Designing an Antibody Fv Against an Aeromonas AlpA Family Protein

The site on this AlpA family phage regulatory protein from Aeromonas posed a problem of mixed chemistry. Lysines and arginines, which are costly to bury without polar partners, lay among aromatic rings, prolines and an exposed strand. A binder had to accommodate charge, nonpolar surface and backbone groups together.

Target: MSQTAQLIDQNGLCHKLAISRPTLWRRRKDDPAFPKPIFIGPRAVRFCLADVEAYIEHLAAKGGRK

Starting Fv: VH: QVQLQESGPGLVKPSETLSLTCTVSGGSISFSNFFWGWIRQPPGKGLEWIGSIYYSGSTNYNPSLKSRVTISVDTSKNQFSLKMNSMTAADTAVYYCARSPVYTTLLGLESFPLFIVYWGQGTLVTVSS VL: QSALTQPPSVSGAPGQRVAISCTGSSANIGANNFVHWYQQLPRTAPKLLIYGSDDRDSGVPDRFSGSQSGTSASLVITGLQPEDEADYFCQSYDPSLSALVFGTGTKVTVL

Folding the sequences together gives this model.
């Protein structure tokens, strides 16, 4: 079953990651694992939900459960 | 914290080739989230974008300079470089290396670098006989 | 080669408001492309100040704000401080030139 592409904006990403806008920006500029923003038109930037979910799994793995 | 440092000759004779290197520390040039670029600023004047490179070797050049500019990456040294042929007095400037974020499109292609987040300290290059 | 137009200088007393205009064309700012702003303190490299037309970089005080409308953008500094004395450059992307384009620069003087 192919995954349905869904896009969220910066506010939705902050909500999903439970982080502030300043923290989101620091991640965007410095974290090489951070989801690449998608340019969908003039001044219109989104994030793919599947990439965001993969990033959440990445963060969970780094946090360690052992 | 990522740091960018330009190196190369401060003096170039007319018609010669400028060769500059940017050494990246505190981060990897191979990360797919970044473009690496060169910008210059003639003394007392504005900024001009020269070009940028992705770690894969894919380049974008300012069309006004493209015929004499080559940007390259050496991932083993964590460096990228600028060569500019046929230097003239008009090319006297401070040269900056830079890091920009990557954007993509709905097709998954990497987009053009749109702005600069980190700048190097700059190196003055004087073209004089 | 093409540049966005900025006033060469603006000035204000400490505590005052100054505004810096950045005027482009239908091909860049008028096509709704983002406008970014850089601060260049004397004898230093430029530093990102505003990205995406109205968002501040980390550590930038909220007395700096950006906006964009039509073919123009504006940087506003409220509560002007002596350390704000610098050159300010706007920047956008111009798809007709396939190039990043910078403004001509504005020197802010604090009186």

All structures and binding changes described here were predicted by computation, not observed. Binder residues are marked VH or VL and numbered sequentially along each chain, without an antibody numbering scheme; unmarked residues belong to the target. Each round modified the incumbent, the best design so far, and was compared with it.

Round 1. Changing VH arginine 99 to tyrosine, VH tyrosine 118 to phenylalanine and VL alanine 31 to glycine was predicted to destabilize the complex greatly. No reliable binding geometry emerged. VH Arg99 had formed a salt bridge with Asp30 and a hydrogen bond to the Lys29 backbone, while VH Tyr118 also hydrogen-bonded to Asp30. Removing both the charge and the hydroxyl plausibly left that carboxylate unsatisfied.

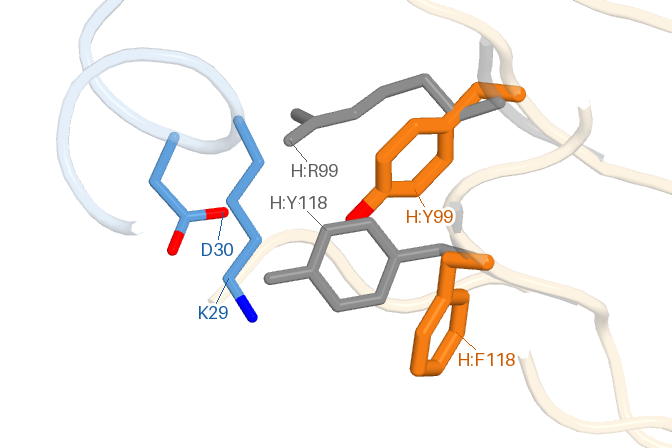
VH Arg99 to Tyr and Tyr118 to Phe near Lys29 and Asp30, overlaid on the earlier pose, with old side chains gray, new ones orange and target residues blue. Throughout, dashed lines are the polar contacts of just the one model drawn; the text follows the consensus of the predictions, so the two can differ.

Round 2. VH phenylalanine 31 to tryptophan, with VH glutamate 110 to glutamine, left predicted stability essentially unchanged. Either ring at VH 31 rested against Pro32, and neither residue at VH 110 engaged the target persistently. The starting design remained the incumbent.

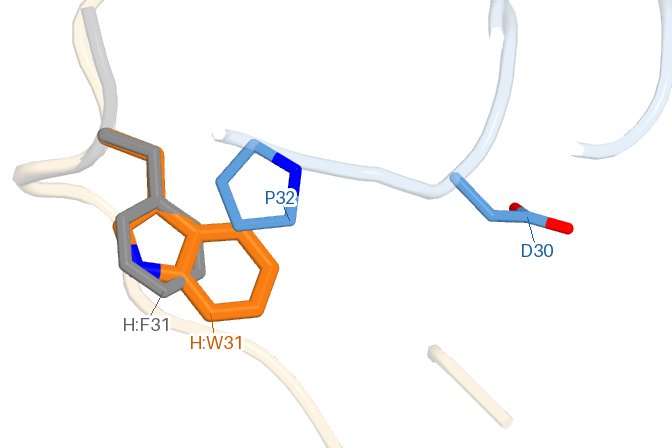
VH Phe31 to Trp beside Asp30 and Pro32.

Round 3. VH asparagine 33 to lysine, VH leucine 106 to valine, VL phenylalanine 34 to leucine and VL tyrosine 51 to glycine together were predicted to be strongly destabilizing. The variant could not be placed with confidence. VH Asn33 had hydrogen-bonded to the backbone of Asp31, Pro32 and Phe34. The other changes shrank side chains that had covered Ile38 and Ile40, Arg43 and Val45, and Trp25, respectively, so several losses could have contributed.

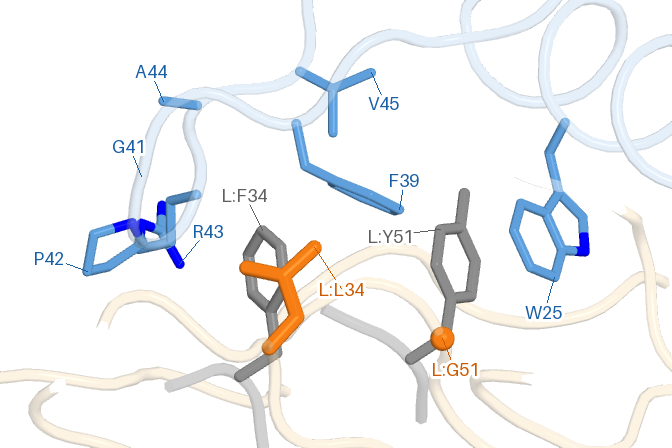
VL Phe34 to Leu and Tyr51 to Gly near Trp25, Arg43 and Val45.

Round 4. With VH tyrosine 103 changed to phenylalanine and VH tyrosine 118 to arginine, the model predicted severe destabilization. The geometry was uncertain. In CDR-H3, VH 103 gave up the hydroxyl that had bonded to Arg28. Arginine at VH 118 might have paired with Asp30, but could also have been repelled by Lys29.

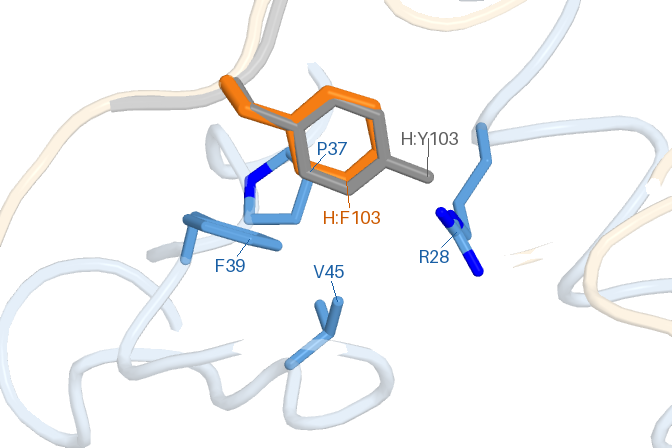
VH Tyr103 to Phe among Arg28, Pro37, Phe39 and Val45.

Round 5. Changing VH asparagine 33 to leucine and VH tyrosine 118 to tryptophan was predicted to destabilize the complex sharply. No dependable structure resulted. Leucine lacks the amide that had bonded to the target's loop backbone, and tryptophan probably could not reproduce the hydroxyl's approach to Asp30.

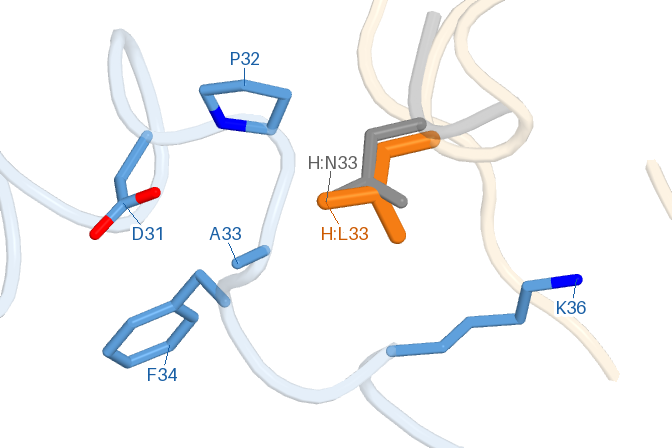
VH Asn33 to Leu beside Asp31, Pro32, Phe34 and Lys36.

Round 6. VL tyrosine 51 to phenylalanine and VL serine 53 to aspartate were predicted to stabilize the complex, and the variant became the incumbent. In CDR-L2, the serine had only grazed Arg43, whereas aspartate formed a salt bridge with it. The framework ring at VL 51 still lay against Trp25. Elsewhere, VH Phe112 reached Phe39 and VH Leu106 left Ile40. The charge pair was a likely contributor, although it was not tested alone.

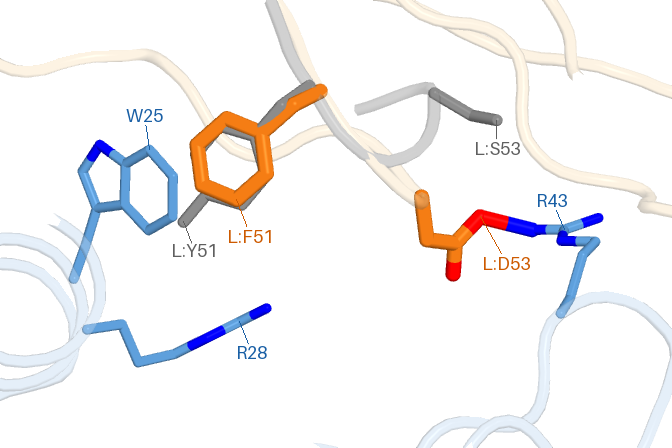
VL Tyr51 to Phe and Ser53 to Asp with Trp25, Arg28 and Arg43.

Round 7. This round changed VH asparagine 33 to serine, VH phenylalanine 34 to glutamine, VL phenylalanine 34 to tyrosine and VL aspartate 57 to glutamate. Large destabilization was predicted, without a trustworthy geometry. Serine may have been too short for the backbone bonds, and glutamine removed a ring from Lys29 and Asp30. Glutamate kept its charge but lengthened a side chain already bonded to Trp25 and Lys29.

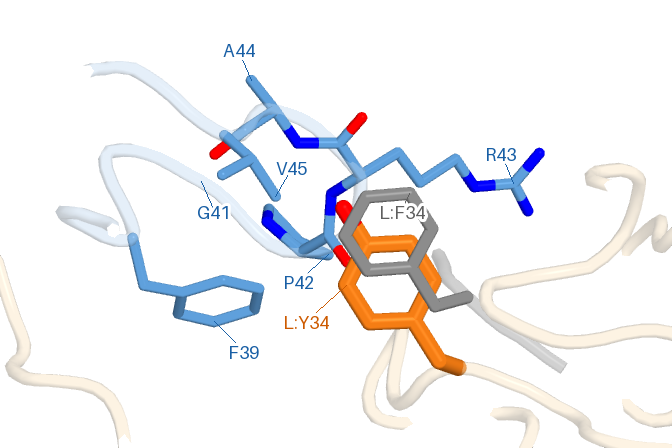
VL Phe34 to Tyr near Pro42, Arg43 and Val45.

Round 8. VH phenylalanine 34 to tyrosine, VH valine 102 to threonine, VL alanine 31 to glutamate and VL phenylalanine 51 to tyrosine were predicted to destabilize the complex markedly. VH Tyr34 exchanged packing against Lys29 and Asp30 for a hydrogen bond to the Lys29 backbone. VH Thr102 only brushed Lys36, which valine had covered, and VL Glu31 formed no salt bridge with Arg43. The binder moved, breaking the bond from VH Ser32 to Lys36 and backbone bonds to Phe34 and Arg43. The added polarity apparently did not repay these losses.

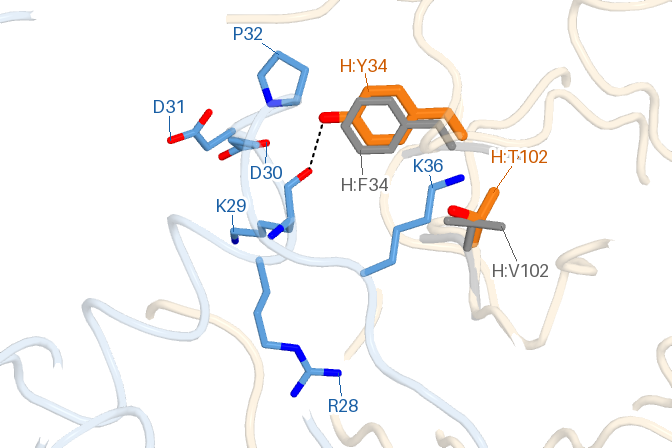
VH Phe34 to Tyr and Val102 to Thr near Lys29, Asp30 and Lys36.

Round 9. Changing VH serine 32 to arginine, VH threonine 104 to isoleucine, VH tyrosine 118 to methionine and VL serine 58 to threonine brought heavy predicted destabilization. VH Arg32 bonded to the target's loop backbone but placed positive charge beside Lys36, and VH Asn33 lost its hold on Pro32 and Phe34. VH Met118 abandoned Asp30. VH Ile104 kept the backbone pairing with Pro37 and Phe39 and added packing, VL Thr58 still bonded to Lys29, and VH Glu110 gained a salt bridge with Lys36. The disruptions evidently outweighed the gains.

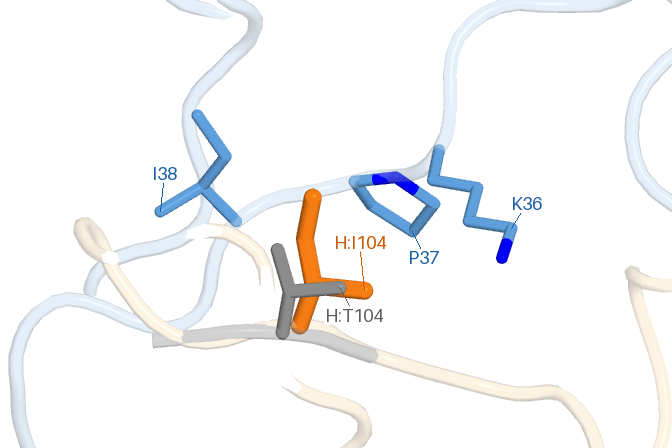
VH Thr104 to Ile beside Lys36, Pro37 and Ile38.

Round 10. VH valine 102 to threonine, VH glutamate 110 to glutamine, VH phenylalanine 112 to methionine and VL phenylalanine 51 to tyrosine were together predicted to destabilize the complex greatly. Packing against Lys36 loosened, VH Met112 left Phe39, and the binder shifted, again losing bonds to Lys36 and the Arg43 backbone. Round 8 shared the threonine and the tyrosine. Since VL Tyr51 had been tolerated in the starting design, VH Thr102 was the likelier suspect.

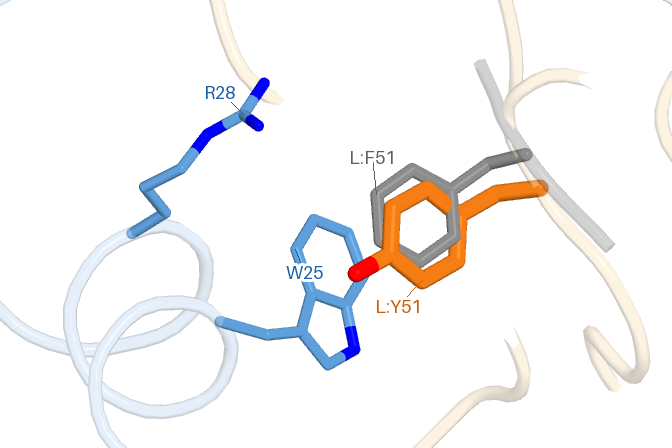
VL Phe51 to Tyr near Trp25 and Arg28.

Round 11. VL asparagine 33 to isoleucine, combined with VL phenylalanine 51 to methionine, was predicted to destabilize the complex. A marginal contact with Arg43 disappeared, while methionine still met Trp25. A flexible chain may have suited the indole less well than a ring, but the contacts did not clearly explain the result.

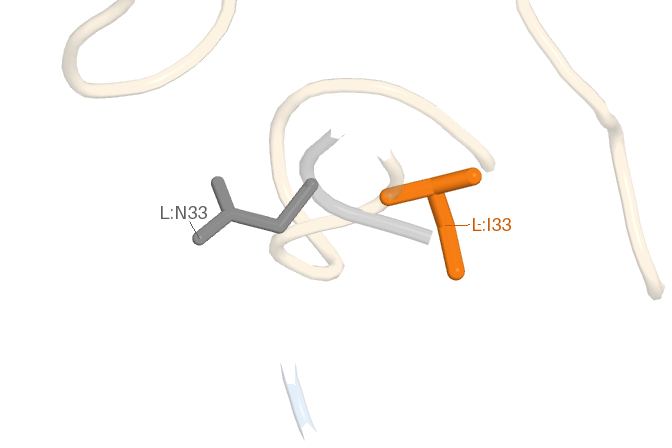
VL Asn33 to Ile, with the old binder overlaid on the new pose and no target residue close enough to draw.

Round 12. The changes were VH phenylalanine 31 to tryptophan, VH tyrosine 103 to asparagine, VH glutamate 110 to glutamine and VL proline 95 to valine. They were predicted to stabilize the complex and gave a new incumbent. VH Asn103 lay against Phe39, giving up the tyrosine's contacts with Arg28, Pro37 and Val45. VH Asn33 gained a hydrogen bond to Lys36 and VH Leu106 regained Ile40, although some other contacts lapsed. The changes at VH 31 and 110 had been neutral in round 2, which pointed toward VH Asn103 or VL Val95; the latter made no lasting target contact.

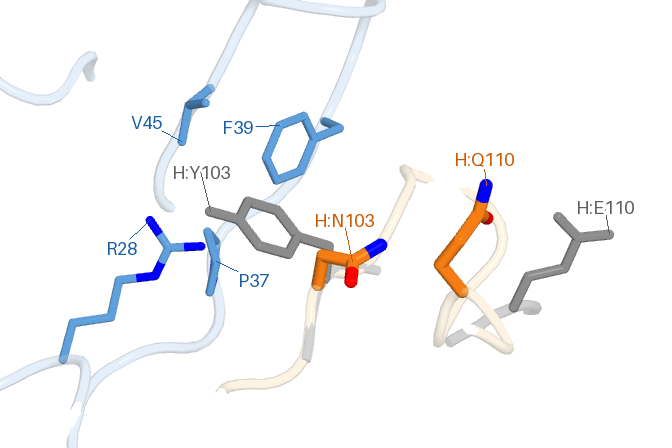
VH Tyr103 to Asn and Glu110 to Gln, shown with Arg28, Pro37, Phe39 and Val45.

Round 13. For VH arginine 99 to isoleucine with VL aspartate 53 to asparagine, the prediction was severe destabilization. The arrangement was unreliable. Each change removed a charge from a salt bridge, to Asp30 and Arg43 respectively, suggesting a need for charge complementarity.

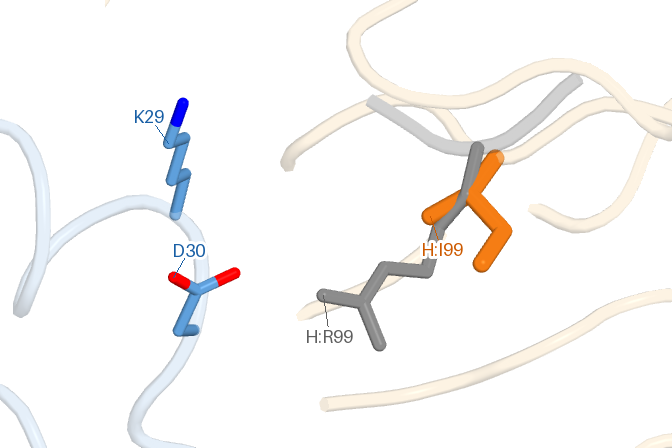
VH Arg99 to Ile beside Lys29 and Asp30.

Round 14. VH tryptophan 31 to threonine, VH leucine 114 to phenylalanine and VL phenylalanine 34 to tyrosine were predicted to be strongly destabilizing. The model settled on no credible geometry. Threonine offered Pro32 less surface, while the enlarged side chains may have crowded Phe39 and Arg43.

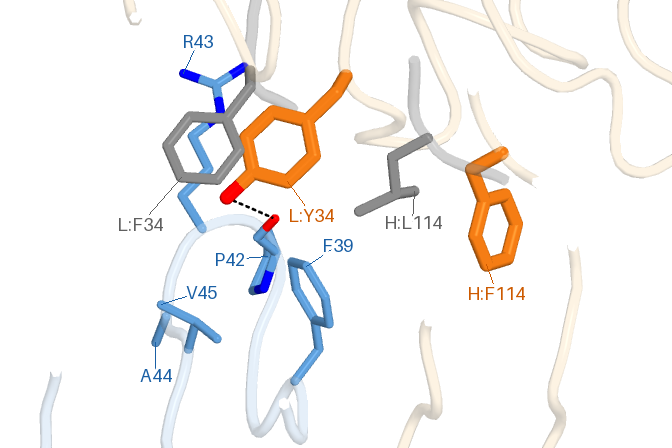
VL Phe34 to Tyr and VH Leu114 to Phe near Phe39, Arg43 and Val45.

Round 15. Changing VH phenylalanine 112 to threonine, VH phenylalanine 115 to isoleucine and VH isoleucine 116 to leucine was predicted to stabilize the complex. This variant replaced the incumbent. Of these CDR-H3 positions, only VH 115 touched the target steadily, meeting Trp25 before and after. New packing appeared between VH Asn33 and Lys36 and between VH Tyr118 and Lys29, so the benefit may have come indirectly from a better-seated loop.

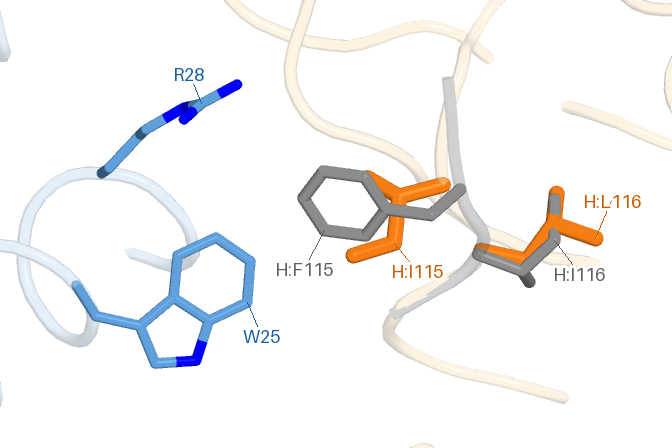
VH Phe115 to Ile and Ile116 to Leu near Trp25 and Arg28.

Round 16. VH phenylalanine 34 to lysine, VH tyrosine 118 to isoleucine and VL asparagine 33 to glutamine were predicted to destabilize the complex sharply. Both rings around Lys29 and Asp30 were gone. VH Lys34 bonded to the Arg28 and Lys29 backbone instead, VH Ile118 lost touch with the target, and VL Gln33 stayed peripheral. The binder slid, and CDR-H1 lost hydrogen bonds to Phe34 and Lys36, suggesting that the rings had helped position it.

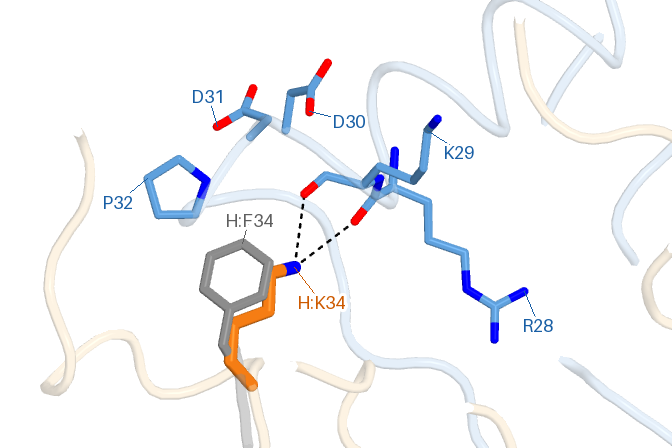
VH Phe34 to Lys near Arg28, Lys29, Asp30 and Pro32.

Round 17. With VH asparagine 103 to aspartate, VH threonine 105 to isoleucine and VH valine 117 to arginine, major destabilization was predicted. The geometry remained in doubt. Charges replaced neutral side chains that had lain against Phe39 and against Trp25 and Lys29; the arginine may also have been repelled by that lysine.

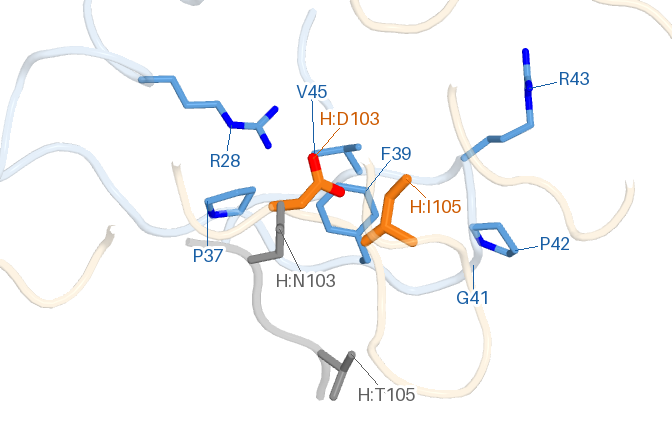
VH Asn103 to Asp and Thr105 to Ile near Arg28, Pro37 and Phe39, overlaid on the earlier pose.

Round 18. VH arginine 99 to tyrosine and VH asparagine 103 to isoleucine were predicted to destabilize the complex greatly. No convincing placement was found. As in rounds 1 and 13, Asp30 lost its cationic partner, so the effect of isoleucine beside Phe39 could not be separated.

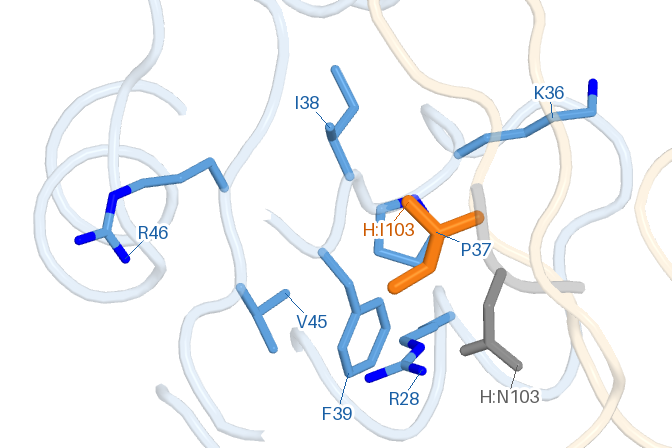
VH Asn103 to Ile near Arg28, Pro37 and Phe39, overlaid on the earlier pose.

The best design was that of round 15, which also carried the changes of rounds 6 and 12. Its interface was modelled confidently, and its complex was predicted to be far more stable than the starting one.

Final Fv: VH: QVQLQESGPGLVKPSETLSLTCTVSGGSISWSNFFWGWIRQPPGKGLEWIGSIYYSGSTNYNPSLKSRVTISVDTSKNQFSLKMNSMTAADTAVYYCARSPVNTTLLGLQSTPLILVYWGQGTLVTVSS VL: QSALTQPPSVSGAPGQRVAISCTGSSANIGANNFVHWYQQLPRTAPKLLIFGDDDRDSGVPDRFSGSQSGTSASLVITGLQPEDEADYFCQSYDVSLSALVFGTGTKVTVL

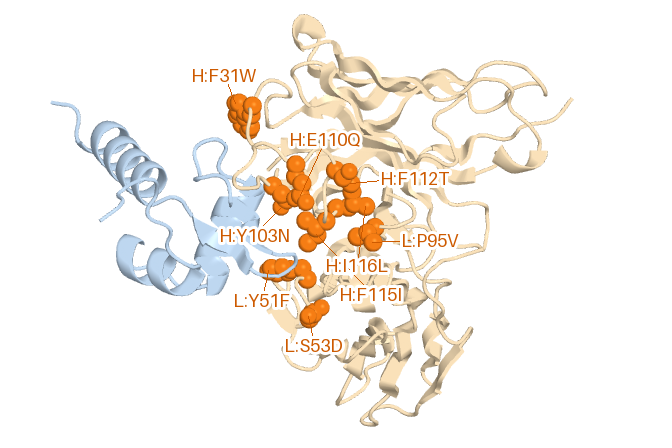
The final complex, with the target pale blue, the binder pale orange and side chains that differ from the start as orange spheres.

The predictions favored a binder that met Lys29 and Asp30 with VH Arg99, the hydroxyl-bearing ring of VH Tyr118 and the nonpolar ring of VH Phe34. They favored compact polar residues, VH Ser32 and Asn33, for the loop from Asp31 to Lys36, and carboxylates at VL 53, 55 and 57 opposite Arg43, Arg21 and Lys29. VH 104 supplied backbone pairing with Pro37 and Phe39, while a neutral asparagine at VH 103 lay beside Phe39.

Nonpolar contacts completed the interface: an aromatic VH 31 against Pro32, VH Val102 against Lys36, VH Leu106 and Leu114 along the strand, VL Phe34 against Arg43, and VL Phe51 with VH Ile115 and Val117 around Trp25. Because changes came in groups, these individual assignments remained inferences. The predictions disfavored designs that stripped Asp30 of its partners, replaced VH Asn33, added positive charge beside the target's lysines, or traded close packing for polarity.